# Nanobody mutations along a strand of a bacterial pleckstrin homology domain

A tryptophan on a helix marks this site, presenting its broad aromatic ring beside a strand whose backbone is open to hydrogen bonding. The target is a bacterial pleckstrin homology domain-containing protein from the Terrabacteria group, and the binder is a nanobody.

Target sequence: MAELVREGPNLVVKLSAVEKAEAFHNDIRIPWSAVQSITVLDDAIHAVHGLKLPGSRLPGVFAIGTFKSANGTLFAAVHHHTPRGIKVTLLGEPYDTLIIGTPKPEEVIASLKQLGPG

Starting nanobody: QVQLVESGGGLVQAGGSLRLSCAASGSSTYIVSMGWYRQAPGKQRELVAAINAFGETKYADSVKGRFTLSRDNAKNTVYLQMNSLKPEDTAVYYCNVGENPEYWGQGTQVTVSS

Computed backbone of the complex, before any changes:
């Protein structure tokens, strides 16, 4: 399952080896200067919209990969059993939105604030 | 979602000062970037000043040296100290989380009389 963590000056989406292969994607590294907001989603499944670019159907995975819409480009990593998650809004990056499923999104956000840039 | 409450606008004579504040609330959102924008009648909305959680600040050239933006991360609040005000600073001032159109405040009127 994908994780959202801070690594130095970057916010990082850590992908498992299987997720990297299926998404055709390494870990996503975003400088904190590009991060606008990080929001709890009670329903990350319904937050995923747009035309899916190449991706996979892993067991239990609702969405993993890149989605394009008229409003921009998002990366999603969401499981059926983990409908809650985190939305990250970005500026000046190839993705303008990240949707990451996680069972305890409030705890993840609290951890990011603890280690945050300020 | 995020709610933004601006305050501190009003009528002031040229050369005077005002302090705007913007309190952001939302138990579900970590607000990383905040800024002030302004819009005069018949003009496009323009950036006045912005600050991120890294402490990096940006000012419009027209306000440098006169306006100071500060941030209280614990309160999710930014303050815009506006000194040496000029009639051309007259506008509605809006708080925003980055340039995200979903998070505009209602605006606060600043009017600088000559």
């Amino acid at each position: 399952m994908a994780e959202l963590v801070r690594e130095g000056p970057n916010l990082v989406v850590k992908l498992s080896a299987v997720e990297k292969a299926e998404a055709f994607h390494n870990d996503i590294r975003i400088p904190w200067s590009a991060v606008q907001s990080i929001t709890v989603l009670d329903d990350a499944i319904h937050a995923v919209h747009g035309l899916k670019l190449p991706g996979s159907r892993l067991p239990g995975v609702f969405a993993i990969g890149t989605f394009k819409s008229a409003n921009g480009t998002l990366f999603a990593a969401v499981h059926h059993h983990t409908p809650r998650g985190i939305k990250v809004t970005l500026l000046g990056e190839p993705y303008d939105t990240l949707i990451i499923g996680t069972p305890k999104p409030e705890e993840v956000i609290a951890s990011l604030k603890q280690l945050g840039p300020g | 979602q995020v709610q933004l409450v601006e305050s501190g606008g009003g009528l002031v004579q040229a050369g005077g000062s005002l302090r705007l504040s913007c309190a952001a609330s939302g138990s579900s959102t970590y607000i990383v970037s905040m800024g002030w924008y302004r819009q005069a009648p018949g003009k496009q909305r323009e950036l006045v000043a912005a600050i991120n959680a890294f402490g990096e600040t940006k000012y419009a050239d027209s306000v440098k040296g006169r306006f100071t933006l500060s941030r209280d991360n614990a309160k999710n609040t930014v303050y815009l100290q506006m000194n040496s005000l000029k009639p051309e600073d007259t506008a509605v001032y809006y708080c925003n989380v980055g340039e995200n159109p979903e998070y505009w405040g209602q605006g606060t009127q600043v009017t600088v009389s000559s």

All structures and binding effects here are computed, and only experiments could confirm them. Numbering is sequential along each chain, with no antibody scheme.

The nanobody's CDR1 lies along the strand, with S28, Y30, V32 and S33 pairing backbone to backbone with target V40, I38 and Q36. Binder T29 hydrogen-bonds to target T39, while F54 in CDR2 rests against the target's tryptophan, W32, and P117. Each candidate is made from the parent, the best design so far, and compared with it.

## S to R at position 28

Changing S to R at position 28 is computed to be favorable. Arginine keeps serine's backbone bond and packing with target V40 and adds a salt bridge to target D42. That pairing probably outweighs the nearby positive charge of target R84 and the loss of binder T29's packing on target T39. R28 is carried forward.

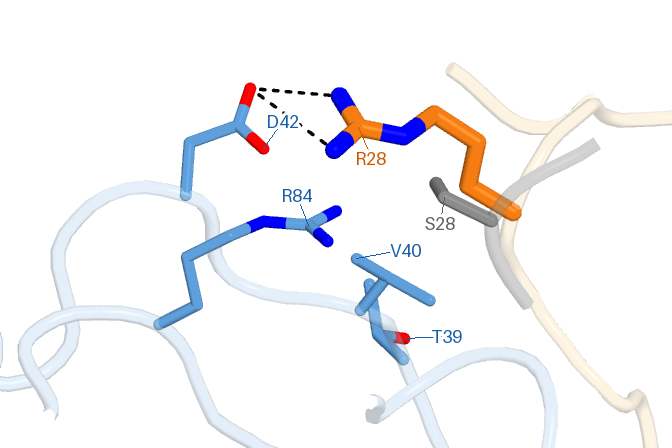
S to R at position 28, with the old side chain gray, the new one orange, and target T39, V40, D42 and R84 blue. These views use one predicted model apiece and draw its polar contacts as dashes; the text follows the consensus of the predictions, so the two can differ.

## Y to S at position 30

With Y to S at position 30, the modelled interaction gets much weaker. The parent's tyrosine lies against target W32, I38 and K113, a surface that serine is presumably too small to cover. The candidate cannot be placed reliably.

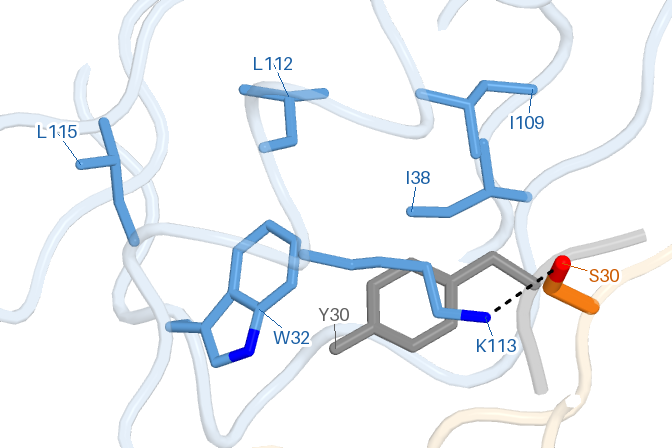
Y to S at position 30, near target W32, I38 and K113.

## R to M at position 28

R to M at position 28 is computed to be strongly unfavorable. Uncharged methionine cannot form the salt bridge to target D42, but with no dependable pose, the size of the penalty remains unexplained.

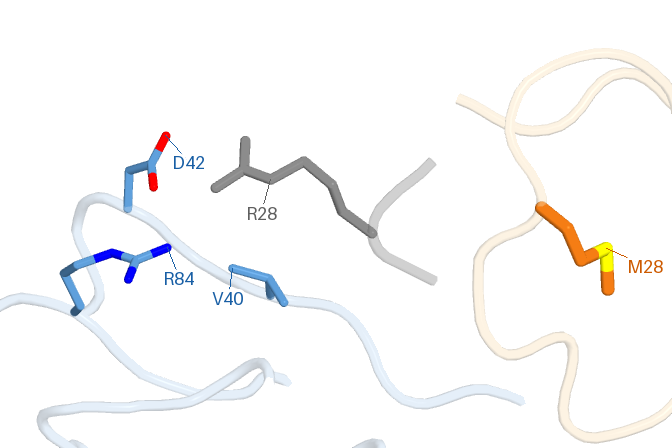
R to M at position 28, overlaid on the parent's pose beside target V40, D42 and R84.

## R to G at position 28

Mutating R to G at position 28 makes the modelled interaction weaker. The backbone bond to target V40 survives, while the packing there and the bridge to target D42 disappear. The side chain seems to contribute beyond strand pairing, and R28 stays.

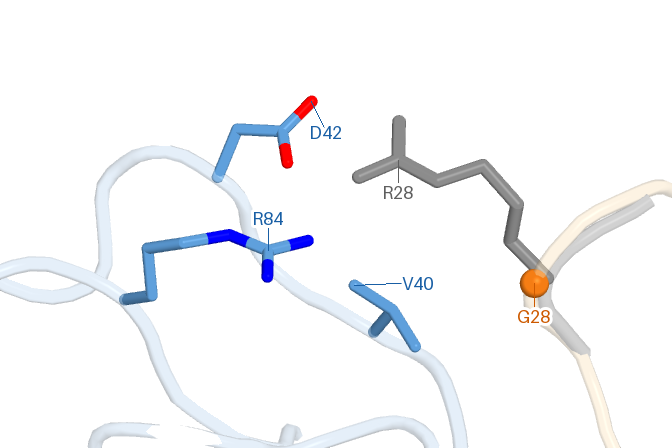
R to G at position 28, with target V40, D42 and R84.

## F to A at position 54

In CDR2, F to A at position 54 is computed to be unfavorable. The ring's contact with target W32 gives way to an alanine contact with target S33. Binder A53 now meets both residues, and binder V97 packs against target Q36 as binder S33 stops doing so. These gains apparently fail to replace the ring.

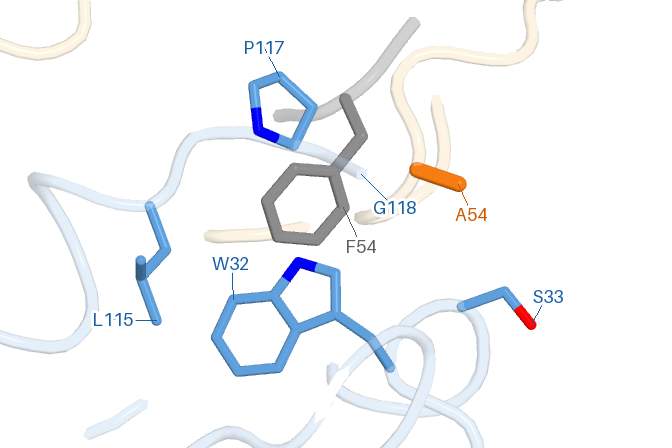
F to A at position 54, beside target W32, S33 and P117.

## Y to G at position 30, S to K at 33, E to K at 99

This candidate combines Y to G at position 30, S to K at position 33 and E to K at position 99, and the modelled interaction gets far weaker. No trustworthy pose emerges. In the parent, binder S33 sits against target Q36, while E99 in CDR3 only grazes target Q36 and L91. Losing the tyrosine ring is a plausible cause, though the effects cannot be separated.

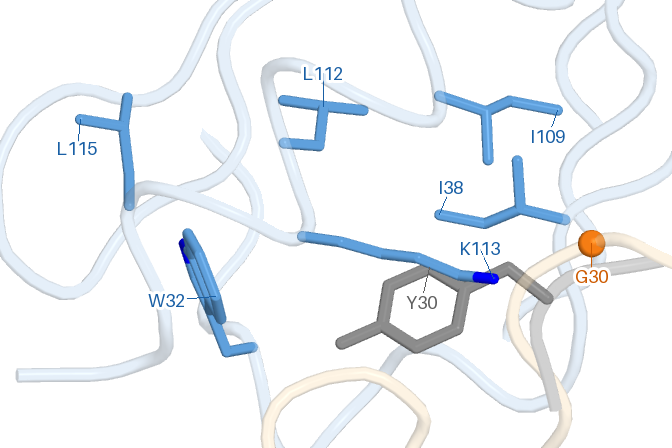
Y to G at position 30, among target W32, I38 and K113.

## Y to K at position 30

For Y to K at position 30, the computed effect is strongly unfavorable. The binding geometry becomes uncertain. Lysine has length but no flat face for target W32 and I38, and it may bring positive charge close to target K113.

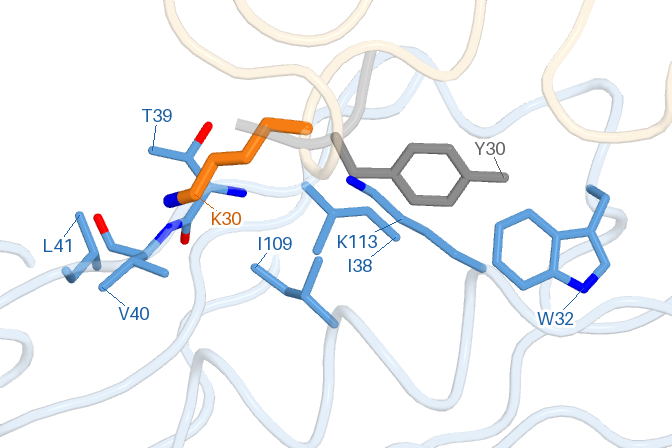
Y to K at position 30, superimposed on the parent's pose near target W32, I38 and K113.

## T to N at position 29

After T to N at position 29, the modelled interaction is much weaker. Threonine hydrogen-bonds to target T39, and its branched side chain suits an extended backbone. Asparagine is also polar, but its different reach and lower strand preference may disturb the pairing. There is no reliable structure to check this against.

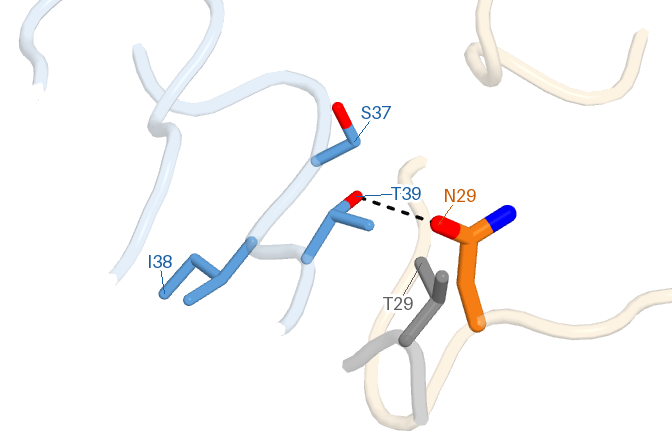
T to N at position 29, alongside target S37, I38 and T39.

## Y to R at position 30

Y to R at position 30 is computed to be highly unfavorable. The nanobody finds no convincing placement. Arginine is large, so bulk alone seems insufficient to replace tyrosine against target W32 and I38.

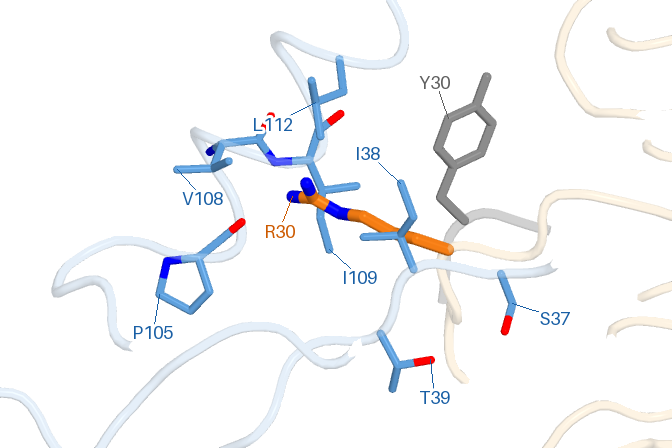
Y to R at position 30, laid onto the parent's pose near target I38, P105, V108 and I109.

## F to L at position 54

With F to L at position 54, the modelled interaction gets weaker. Like alanine, leucine touches target S33 instead of W32, leaving binder A53 to contact both. Binder T29 also regains its packing against target T39. Hydrophobicity alone apparently does not reproduce what the ring provides.

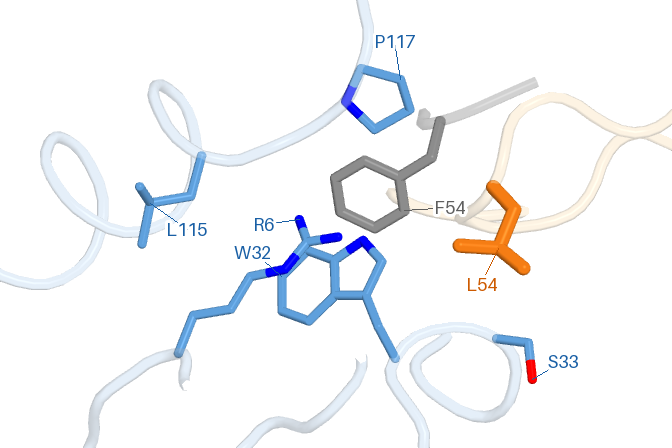
F to L at position 54, with target R6, W32, S33 and P117.

## V to A at position 32

The mutation V to A at position 32 is computed to be very unfavorable. Binder valine nestles among target W32, V35, Q36 and I38. Trimming it probably leaves a gap beside the paired backbones, although this candidate's pose is too uncertain to tell.

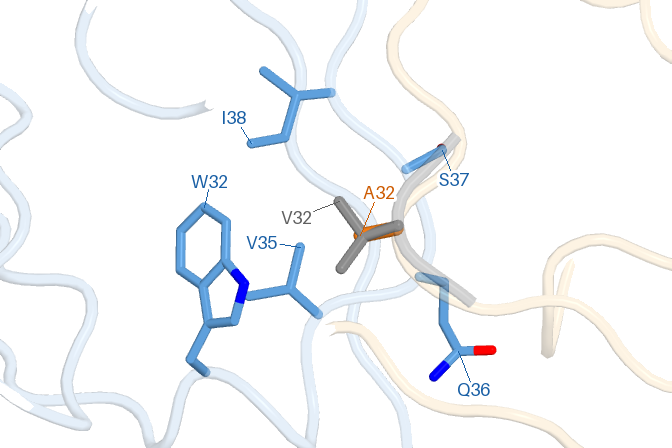
V to A at position 32, facing target W32, V35, Q36 and I38.

## S to T at position 33, E to D at 56, E to G at 99

Together, S to T at position 33, E to D at position 56 and E to G at position 99 make the modelled interaction stronger. Binder T33 keeps serine's backbone bond and packing with target Q36 and adds a hydrogen bond to the backbone of target V35. In CDR2, D56 loses glutamate's faint contact with target S33. Binder G99 brushes target Q36, T89 and L90, where glutamate brushed Q36 and L91.

The added hydrogen bond is an attractive explanation, but no candidate isolates it. All three mutations join R28 in the new parent.

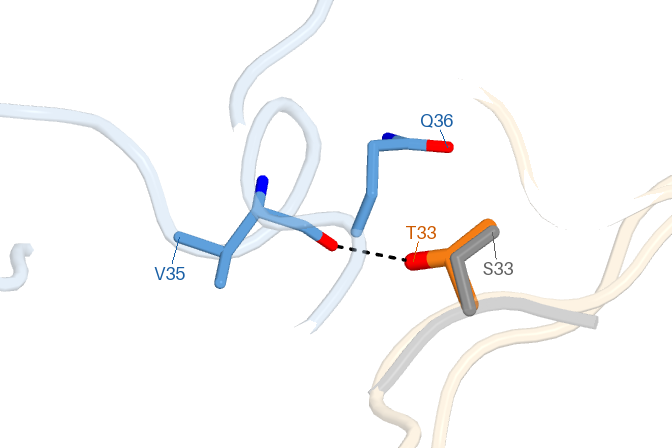
S to T at position 33, next to target V35 and Q36.

## Y to G at position 30

Made alone, Y to G at position 30 is computed to be strongly unfavorable. No well-defined complex results. Glycine removes the ring from target W32, I38 and K113 and may loosen the binder's backbone, so this mutation could have sufficed to spoil the earlier combination.

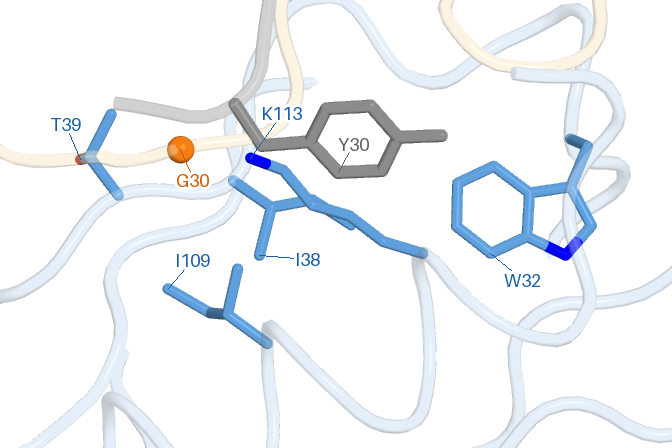
Y to G at position 30, with target W32, I38, I109 and K113.

## F to D at position 54

Changing F to D at position 54 makes the modelled interaction stronger. In this parent, phenylalanine leans on target R6 and W32. Aspartate instead forms a salt bridge with R6 and contacts target P117, while binder Y30 gains packing against target I109. Charge pairing probably repays the loss of the ring, something neither alanine nor leucine could offer on the earlier parent. D54 is carried forward.

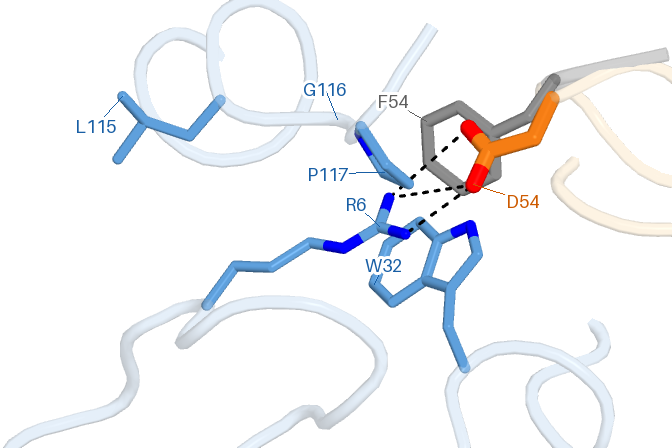
F to D at position 54, near target R6, W32 and P117.

## Y to D at position 30

Y to D at position 30 is computed to be highly unfavorable. The pose is unresolved, but a short carboxylate is likely a poor match for the largely nonpolar surface of target W32, I38 and I109, even with target K113 nearby.

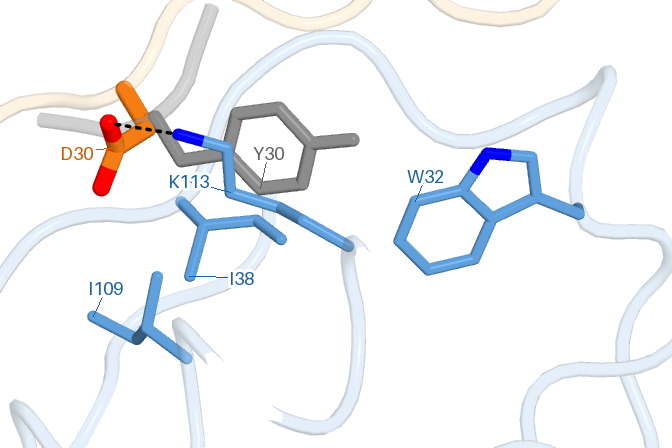
Y to D at position 30, among target W32, I38, I109 and K113.

## V to L at position 32

With V to L at position 32, the modelled interaction gets far weaker. Leucine retains valine's contacts with target W32, V35, Q36 and I38. Elsewhere, binder Y30 loses target I109 and binder D54 loses its bridge to target R6, while binder A53 and D54 pick up target W32 and S33, respectively. The larger side chain may shift the nanobody. Taken with alanine, this suggests a narrow size tolerance.

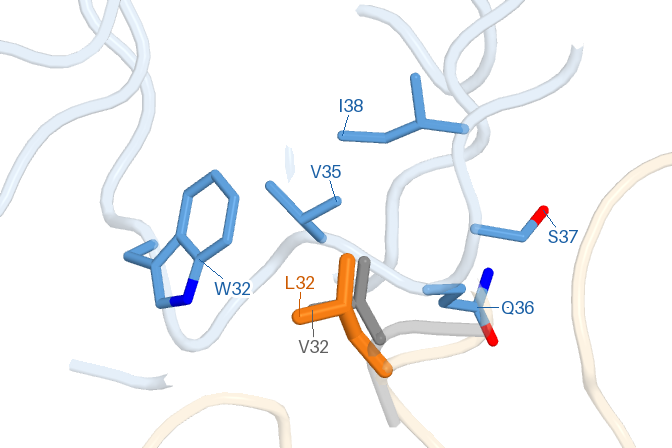
V to L at position 32, against target W32, V35, Q36 and I38.

## R to D at position 28, Y to L at 30, D to F at 54

Combining R to D at position 28, Y to L at position 30 and D to F at position 54 is computed to be very unfavorable. Backbone pairing persists, but the salt bridges vanish: binder R28's to target D42 and, in this parent, E106, and binder D54's to target R6. Binder F54 returns to target R6 and W32. Binder L30 keeps target I38 and K113 but misses W32 and I109, and binder V32 loses target I38. Charge and packing probably both matter, in unknown shares.

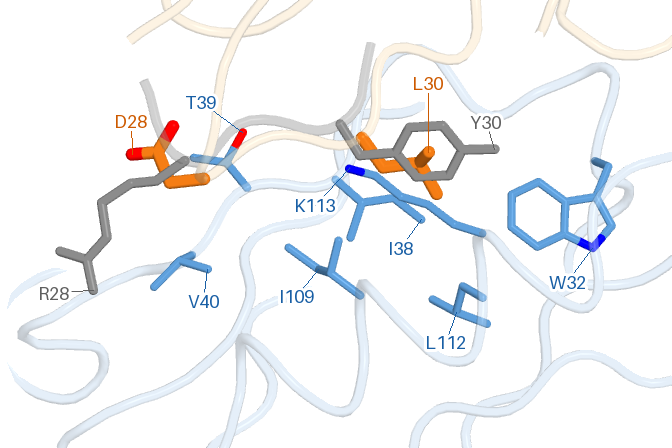
Y to L at position 30 and R to D at position 28, with target W32, I38, V40 and K113.

## G to W at position 98

In CDR3, G to W at position 98 leaves the modelled interaction much weaker. Glycine scarcely reaches target Q36 and T89, whereas tryptophan packs against target Q36 and L91. Those contacts do not explain the penalty; the loop may need glycine's small size or backbone freedom.

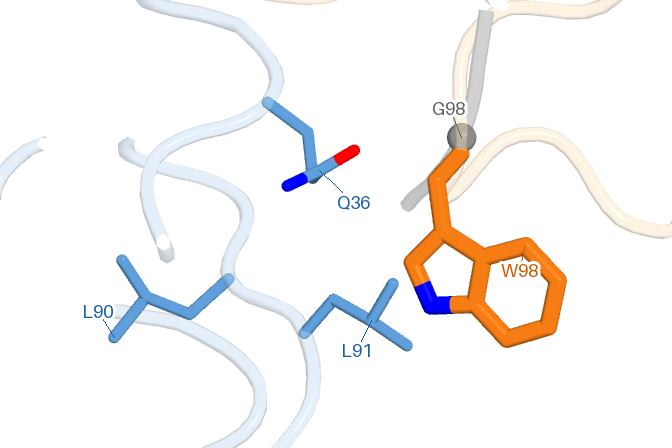
G to W at position 98, beside target Q36, L90 and L91.

## Y to F at position 30, I to V at 31, G to K at 98

The set of Y to F at position 30, I to V at position 31 and G to K at position 98 is computed to be strongly unfavorable. Binder F30 keeps tyrosine's contacts except target I109. Binder V31 skims target Q36, as isoleucine does, and also S37. Binder K98 settles against target Q36 and L91, and binder A53 meets target W32. The tryptophan result casts suspicion on replacing G98, but the missing tyrosine hydroxyl or the shorter residue 31 could also contribute.

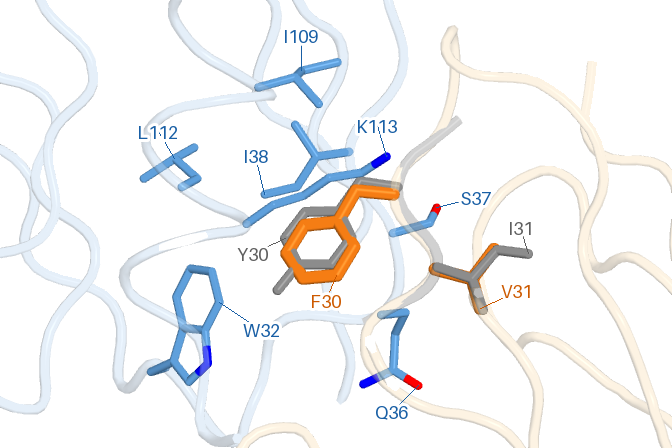
Y to F at position 30 and I to V at position 31, near target W32, Q36, I38 and K113.

## The resulting design

The best design overall: QVQLVESGGGLVQAGGSLRLSCAASGSRTYIVTMGWYRQAPGKQRELVAAINADGDTKYADSVKGRFTLSRDNAKNTVYLQMNSLKPEDTAVYYCNVGGNPEYWGQGTQVTVSS

It carries R28, T33, D54, D56 and G99, and its modelled interaction is much stronger than the starting nanobody's. The interface is predicted with confidence and includes a hydrogen bond from the backbone of N100 in CDR3 to target K87.

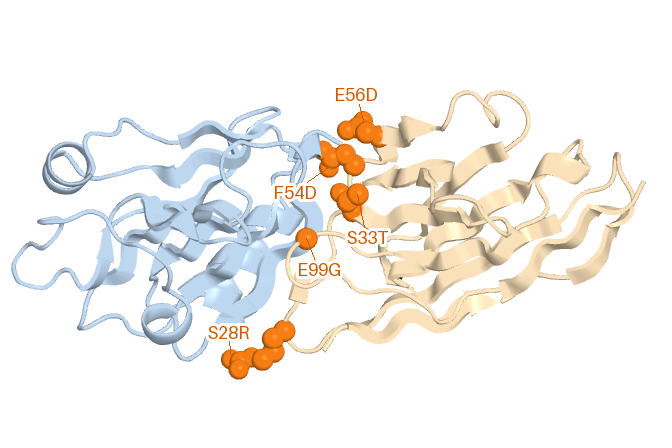
The whole final complex, with the target pale blue, the binder pale orange and side chains that differ from the start as orange spheres.

## What this target wants from a binder

The predictions favor a CDR1 that pairs with the target strand from Q36 to V40 and supports that pairing with closely fitted side chains. At the center, they favor tyrosine at binder position 30, spanning target W32, I38, I109 and K113, and valine at position 32. Threonine suits position 29, opposite target T39, and appears useful at 33, though that evidence comes from a combination.

On the flanks, the predictions favor complementary charges: arginine at binder position 28 for target D42 and E106, and aspartate at position 54 for target R6.

They argue against small or charged residues at binder position 30, shrinking or enlarging V32, asparagine at 29, giving up the positive charge at 28, alanine or leucine at 54, and bulk in place of G98.